Student: Which surface does this nanobody cover on its target, the 8-oxo-dGTP diphosphatase of Anaerobium acetethylicum?

Target: MSGMSRKNHQMVGGRLLQTNKRYSQLKERQKEKIGLWMYEATYEFYKEHRDLPKGKAQEEIIRSVYEHIEEAGIWIPFYEVKNRYHSKLNTILKHCKRELQE

Starting nanobody: QVKLEESGGGLVQAGGSLRLSCAASGSTDGIVLMGWFRQAPGKEREFVADIFLDSGRAYYADSVKGRFTIYRDNYKNTVYLQMNSLKPEDTAVYYCNARLLNSPDDYWGQGTQVTVSS

Modelled complex:
């Protein structure tokens, strides 16, 4: 009973979720899966549009990745996924632009 | 560190076929995408094909679509490029490329020569 309300936790749909959970607290397999989803979605966008995702396109990619996270039963605040995506974005975009370098 | 070793290049008549192989060794755990670029003399390196190792989703340059097929070995860090209906315009040094999930740099093989004679 007393565990339903803790500092930095909230009941959502019958689950007690850590509201300040950080991306670094995920299991390594979970981080790897999410990273792969981010990379592939961004690369597919680049190949389909022959252009890099910007603004709303990035938000749509992040939301699609978050749907995979939810389907996999992984809890992480959306904000943490968005921040992680932006921290990885320069690496992914450099790879997308590889065929234009030299 | 990742090492890429290409093989399968050579001389072939127009209309013929070749299969290139690229084996990755070393610290391969983070490789997400492997593929091929090519460079003809006096030209810039160009994309040919690549494949996601996890999903198997493949992508091709328009100039090779329908003639070339990239595929992976499910149990190895090896990719293959089947090149059919070869044309003299396909003559180039073919370079294997590997891209890692968590690194901005990619890795390249030393290249294998493909020469298509008429």
């Amino acid at each position: 009973m007393s565990g339903m309300s803790r500092k930095n936790h909230q009941m959502v749909g019958g689950r007690l979720l850590q509201t300040n959970k950080r991306y670094s607290q995920l299991k390594e397999r979970q981080k790897e899966k999410i990273g792969l989803w981010m990379y592939e979605a961004t690369y597919e966008f680049y190949k389909e549009h022959r252009d890099l995702p910007k603004g709303k396109a990035q938000e749509e990619i992040i939301r699609s990745v978050y749907e995979h996270i939810e389907e996999a039963g992984i809890w992480i605040p959306f904000y943490e996924v968005k921040n992680r995506y932006h921290s990885k974005l320069n690496t992914i975009l450099k790879h997308c632009k590889r065929e234009l370098q030299e | 560190q990742v090492k890429l070793e290409e093989s399968g290049g050579g001389l072939v008549q127009a209309g013929g076929s070749l299969r290139l192989s690229c084996a990755a060794s070393g610290s391969t755990d983070g490789i997400v995408l492997m593929g091929w670029f090519r460079q003809a003399p006096g030209k810039e390196r160009e994309f040919v094909a690549d494949i996601f190792l996890d999903s198997g989703r493949a992508y091709y340059a328009d100039s090779v679509k329908g003639r070339f097929t990239i595929y992976r070995d499910n149990y190895k860090n090896t990719v293959y490029l089947q090149m059919n209906s070869l044309k003299p315009e396909d003559t180039a040094v073919y370079y294997c490329n590997a891209r890692l999930l968590n690194s901005p740099d990619d890795y390249w093989g030393q290249g294998t020569q493909v020469t298509v004679s008429s």

Tutor: A mostly helical one. Leu36, Tyr39 and Tyr43 offer hydrophobic surface beside acidic Glu40 and Glu44, while another stretch presents Lys88, Lys94, His95, Arg98 and Glu99. Numbering is sequential along each chain, without an antibody scheme. The structures are predictions, and each outcome comes from comparing them computationally rather than from measurement.

Student: What does Asp54Leu/Leu100Met do to the starting design, our baseline?

Tutor: It underperforms in silico. In the binder's CDR2, Asp54 rests against target Leu36, which leucine only grazes despite being more hydrophobic. In CDR3, methionine keeps a faint contact with target His95 but loses one with Tyr39.

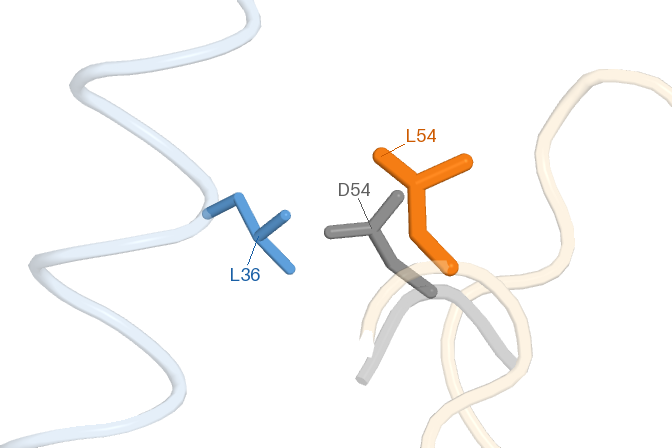
Asp54Leu beside Leu36, with the old side chain gray, the new one orange and target residues blue. Each close-up shows one of several predicted models, with close polar atoms joined by dashes; some don't hold up in repeat predictions, and the text doesn't count them.

Student: And Ser103Thr/Pro104Asp, in CDR3?

Tutor: The calculation disfavors it. Threonine retains the backbone hydrogen bond to target His95. Aspartate gains a salt bridge to Lys94 and a hydrogen bond to Thr91, while its backbone bond shifts from His95 to Arg98. These contacts don't explain the decline.

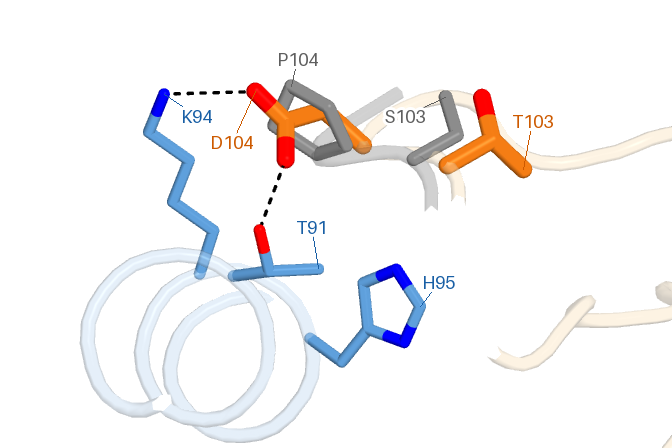
Pro104Asp/Ser103Thr with target Thr91, Lys94 and His95.

Student: What about Asp29Ser/Ser103Asp?

Tutor: This is predicted to be beneficial and becomes the baseline. Ser29 in CDR1 brushes target Glu32, where aspartate had no stable contact, and Asp103 keeps the backbone bond to His95. Moving negative charge from near Glu32 toward the basic stretch may help, though neither mutation is isolated.

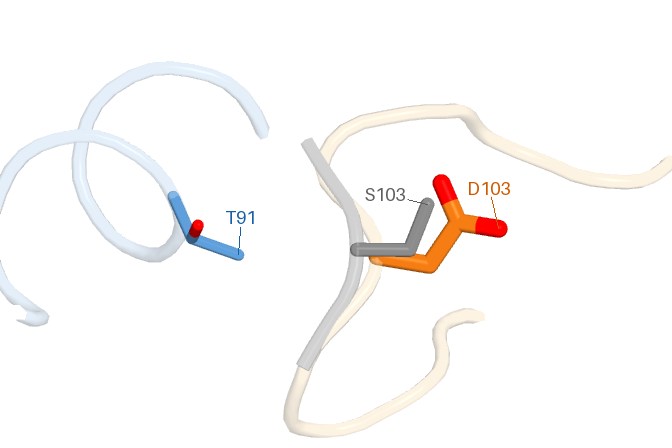
Ser103Asp near target Thr91.

Student: How does Ser55Asp/Arg57Lys in CDR2 compare?

Tutor: It is far inferior by the score, with no reliable binding arrangement. In the baseline, Ser55 hydrogen-bonds to target Glu40 and Arg57 forms a salt bridge with target Glu44. Aspartate plausibly repels Glu40, and lysine has less reach than arginine.

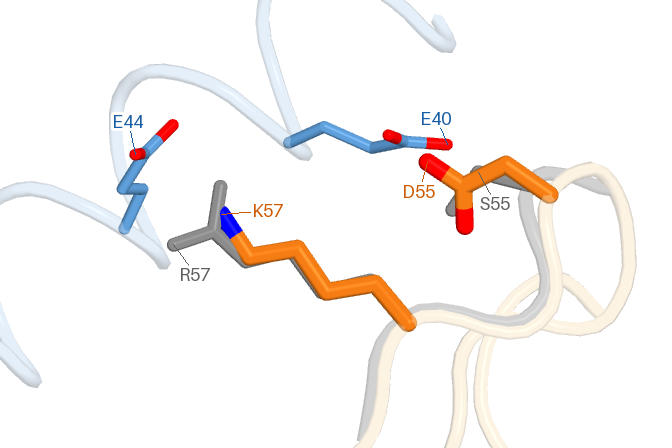
Ser55Asp/Arg57Lys laid onto the earlier design's pose, with target Glu40 and Glu44.

Student: Next, Leu33Tyr/Asp50Ser/Ser55Tyr/Asp105Glu?

Tutor: Predicted affinity is lower. Tyr33 in CDR1 stays against target Tyr43 and adds a hydrogen bond to Glu99. Ser50 in CDR2 keeps its bond to Tyr43 but loses the packing. Tyr55 trades the Glu40 bond for one to Trp37, leaning on both, while position 105 in CDR3 remains peripheral. New contacts don't guarantee improvement.

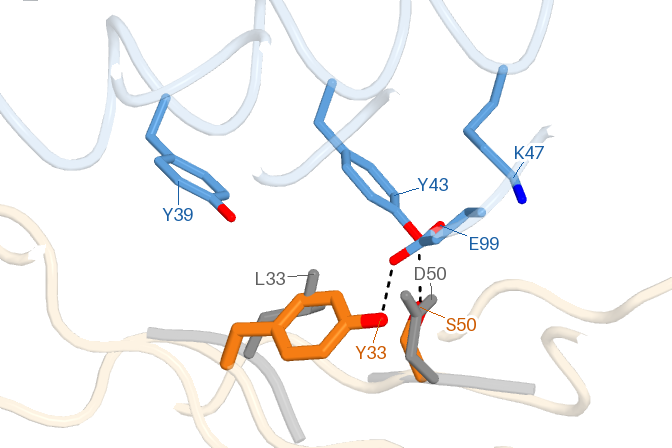
Leu33Tyr/Asp50Ser with target Tyr39, Tyr43, Lys47 and Glu99.

Student: What happens with Phe52Val/Asp54Leu/Leu101Met/Asp106Asn?

Tutor: It is strongly disfavored, and its placement is uncertain. Baseline Phe52 in CDR2 spans target Tyr39, Glu40 and Tyr43, probably too much surface for valine. The mutations also remove the charges pairing Asp54 with target Lys33 and Asp106 with Arg98, and alter Leu101, which lies against Gly35 and Tyr39.

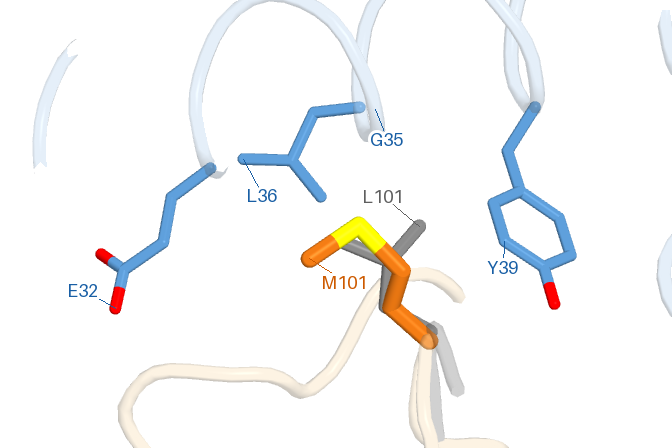
Leu101Met with target Glu32, Gly35, Leu36 and Tyr39.

Student: And Arg99Gln/Asp105Asn, both in CDR3?

Tutor: That is predicted to be deleterious. Glutamine preserves the contacts with target His95 and adds a hydrogen bond to Tyr39, but cannot replace arginine's salt bridge to Glu99, a plausible cost. Asn105 loses a faint Arg98 contact, and binder Pro104 loses its backbone bond to His95.

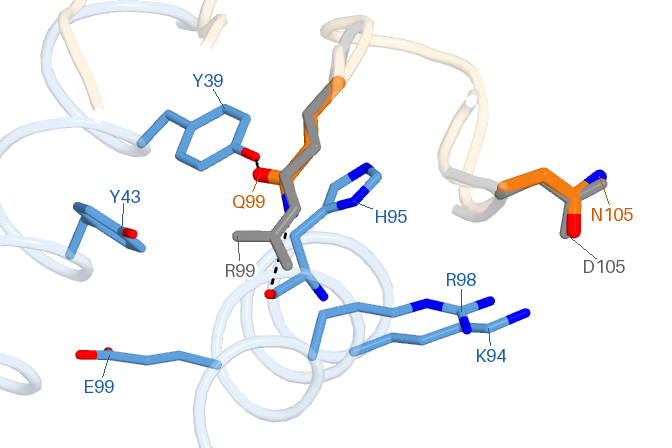
Arg99Gln/Asp105Asn with target Tyr39, His95, Arg98 and Glu99.

Student: What does Val32Ala/Pro104Asp give?

Tutor: A design inferior by the score. Val32 in CDR1 touches target Leu36 and Tyr39, whereas alanine reaches only Tyr39. Binder Leu101 picks up Leu36, but framework Phe47 leaves target Lys47. Asp104 again pairs with Lys94, so lost hydrophobic packing may outweigh that gain.

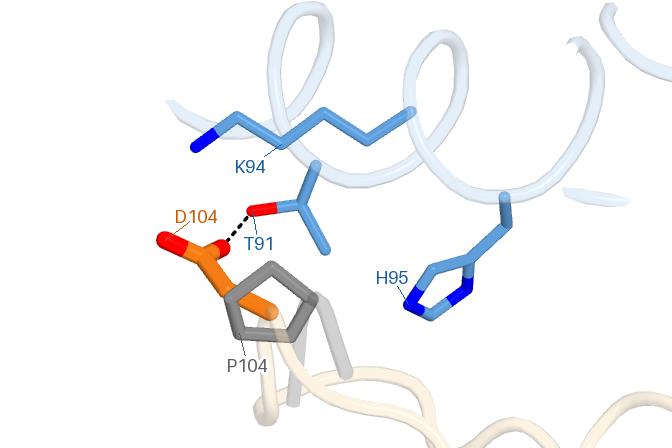
Pro104Asp with target Thr91, Lys94 and His95.

Student: How about Phe52Ile/Asp54Pro/Arg99Tyr/Asp103Glu?

Tutor: Predicted affinity is much lower, and no trustworthy complex emerges. The binder gives up its ring against target Tyr39 and Tyr43, along with the charges facing Lys33 and Glu99. Proline may also distort CDR2, while Asp103's bond to His95 uses backbone, making glutamate's effect hard to judge.

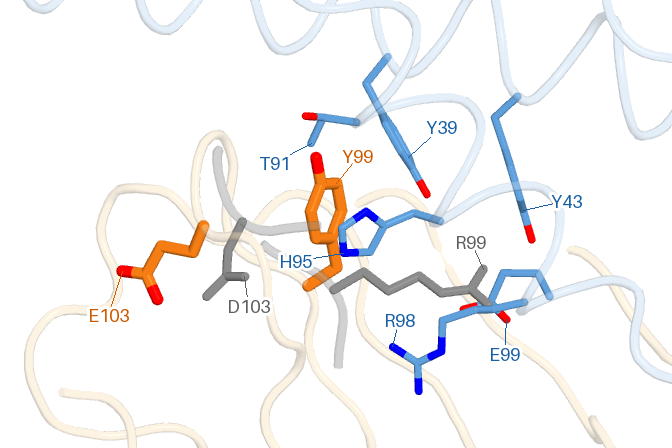
Arg99Tyr/Asp103Glu with target Tyr39, Thr91, His95 and Glu99.

Student: And Phe52Ile/Tyr59Arg/Arg99His/Pro104Gln?

Tutor: It underperforms badly in silico, without a dependable docking position. Phe52, Arg99 and Pro104 all lose their baseline side chains. Tyr59 in CDR2 normally lies against target Tyr43 and Lys47, where arginine might meet repulsion. No single cause can be separated.

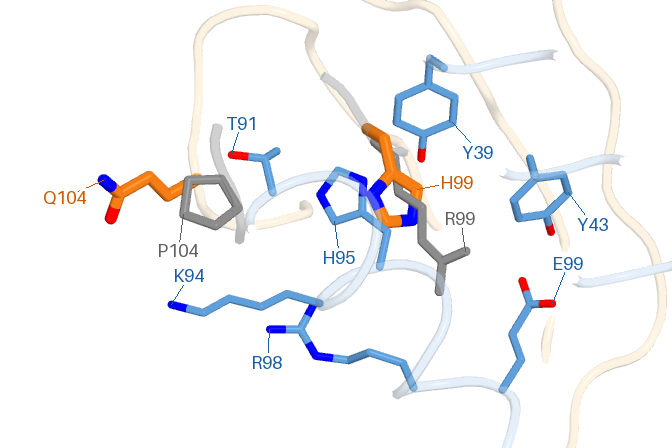
Arg99His/Pro104Gln laid onto the earlier design's pose, with target Thr91, His95, Arg98 and Glu99.

Student: What comes of Asp54Asn/Tyr59Ser/Leu101Phe/Asp105Glu?

Tutor: The calculation heavily disfavors it and cannot settle its orientation. Serine would leave target Tyr43 and Lys47 less covered, asparagine lacks the charge for Lys33, and phenylalanine may crowd Leu101's spot in CDR3, against target Gly35.

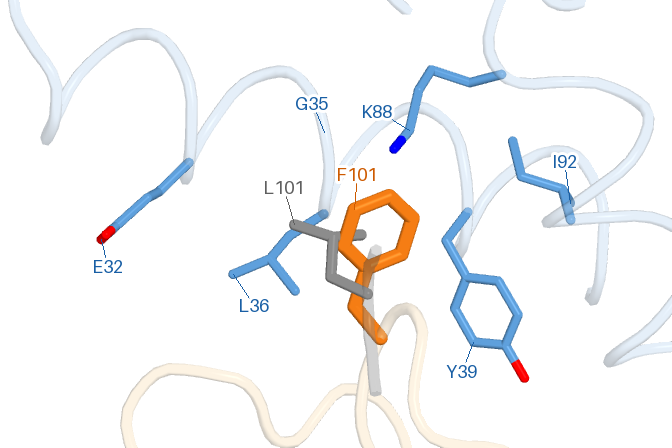
Leu101Phe with target Gly35, Leu36, Tyr39 and Lys88.

Student: Then Leu100Phe/Pro104Glu/Asp105Arg/Asp106Ser, all in CDR3?

Tutor: It is predicted to be strongly deleterious. Phe100 only skims target His95, Glu104 keeps just the backbone bond to Arg98, and Arg105 and Ser106 make no lasting contact. Asp106's salt bridge to Arg98 disappears, as does binder Asn102's hydrogen bond to Lys88. This basic stretch probably suits a more acidic loop.

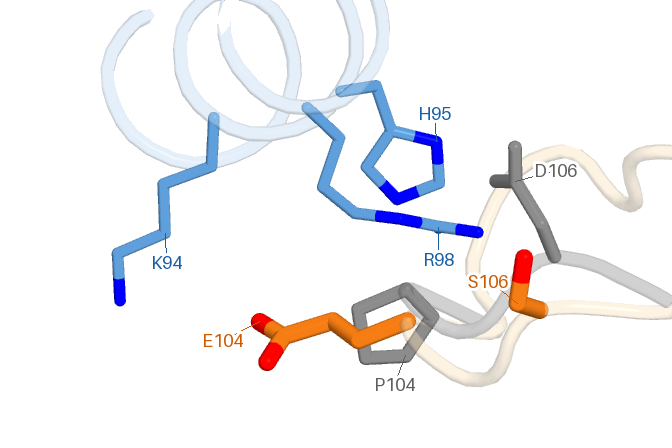
Pro104Glu/Asp106Ser with target Lys94, His95 and Arg98, the old binder laid onto the new pose.

Student: What about Tyr59Glu/Asn102Tyr?

Tutor: It is markedly inferior by the score, and the predicted complex is unreliable. Glutamate could complement target Lys47 but removes the ring against Tyr43. Tyrosine may be too bulky to reproduce Asn102's bond to Lys88.

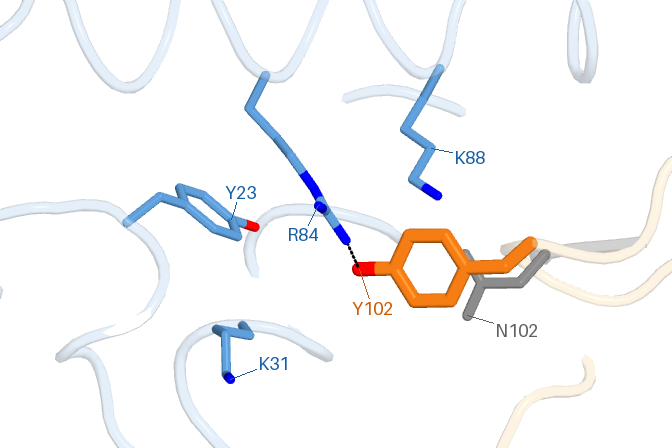
Asn102Tyr with target Tyr23, Lys31, Arg84 and Lys88.

Student: And Leu101Phe/Pro104Ala?

Tutor: Predicted affinity is far lower, with no convincing fit. Phenylalanine again brings extra bulk toward target Gly35 and Tyr39. Alanine gives up proline's rigidity beside Thr91 without adding a polar group. Either could contribute.

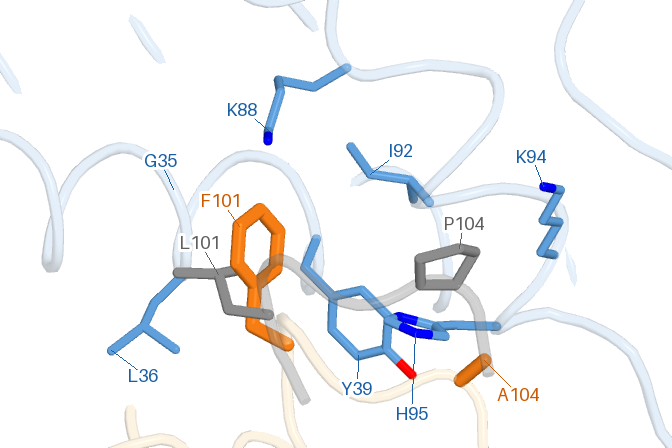
Leu101Phe/Pro104Ala with target Gly35, Tyr39, Lys94 and His95.

Student: How does Asp54Glu/Asn102Asp fare?

Tutor: It is predicted to be roughly neutral, so the baseline stays. Glu54 still meets target Leu36 but loses the Lys33 salt bridge. Asp102 turns the Lys88 hydrogen bond into a salt bridge, and binder Asp105 gains one with Arg98. Gains and losses may cancel.

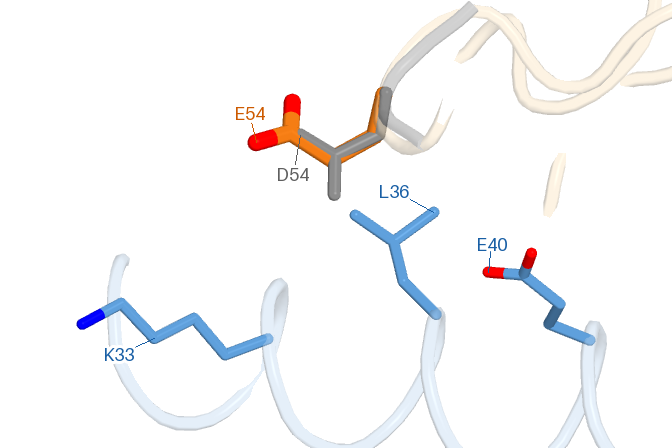
Asp54Glu with target Lys33, Leu36 and Glu40.

Student: What about Gly30Asp/Val32Ile/Ser55Lys/Pro104Asp?

Tutor: It outperforms the baseline in silico and replaces it. Asp30 in CDR1, like glycine, has no stable contact, and Ile32 maintains the packing against target Leu36 and Tyr39. Lys55 converts serine's hydrogen bond to Glu40 into a salt bridge. Asp104 engages Thr91 and Lys94 while keeping backbone bonds to His95 and Arg98, and framework Asp62 pairs with target Arg50. Matched charges with intact packing probably help, but Pro104Asp also appears in two disfavored steps, so credit belongs to the combination.

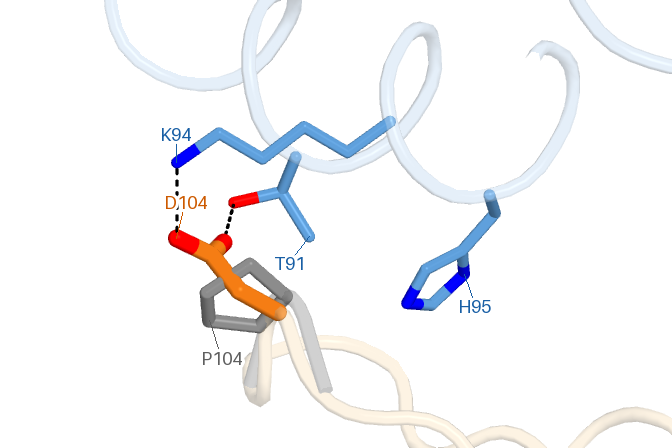
Pro104Asp with target Thr91, Lys94 and His95.

Student: And Leu33Arg/Asp54Ser/Tyr59Asn/Asn102Lys?

Tutor: The calculation strongly disfavors it and finds no credible placement. Leu33 and Tyr59 both cover target Tyr43, which polar replacements probably do poorly. Serine shortens the side chain facing Leu36, and Lys102 would bring like charge toward Lys88.

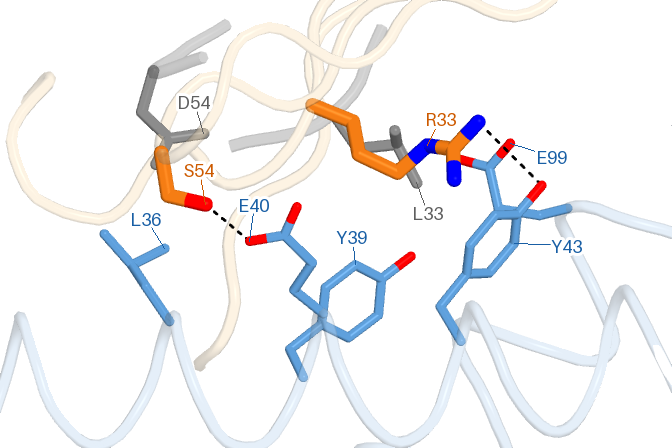
Asp54Ser/Leu33Arg with target Leu36, Tyr39, Tyr43 and Glu99.

Student: Which design is best overall?

Tutor: The one carrying Asp29Ser/Gly30Asp/Val32Ile/Ser55Lys/Ser103Asp/Pro104Asp. It is far superior to the start by the score, with a confidently predicted interface.

Final nanobody: QVKLEESGGGLVQAGGSLRLSCAASGSTSDIILMGWFRQAPGKEREFVADIFLDKGRAYYADSVKGRFTIYRDNYKNTVYLQMNSLKPEDTAVYYCNARLLNDDDDYWGQGTQVTVSS

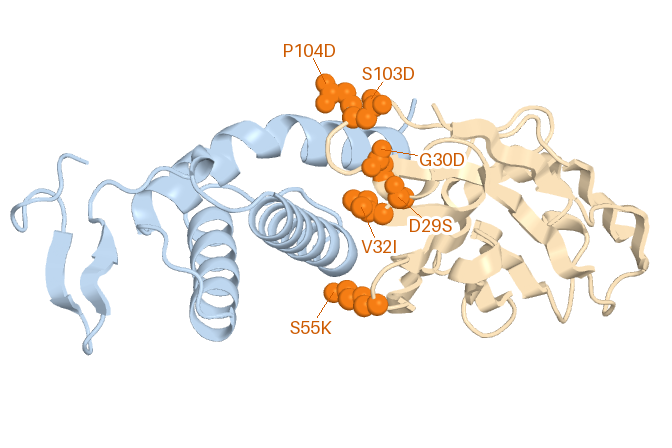
The final complex, target pale blue and binder pale orange, with side chains that differ from the start as orange spheres.

Student: So what does this target want?

Tutor: The predictions favor hydrophobic cover over target Gly35, Leu36, Tyr39 and Tyr43, supplied by the binder's aliphatic Ile32, Leu33 and Leu101 and aromatic Phe52 and Tyr59, with Asp50 hydrogen-bonding to Tyr43. Around that, they favor complementary charges: binder Lys55 for target Glu40, Arg99 for Glu99, Asp104 for Lys94 and Asp106 for Arg98. Position 102 appears to suit asparagine or aspartate facing Lys88, and the CDR3 backbone bonds to His95 and Arg98 seem worth preserving.

They disfavor designs that remove the rings at 52 or 59, shrink 32, put phenylalanine at 101, place an acid at 55, replace Arg99 or strip acids from CDR3. Since every step combines mutations, these preferences remain inferences about each position.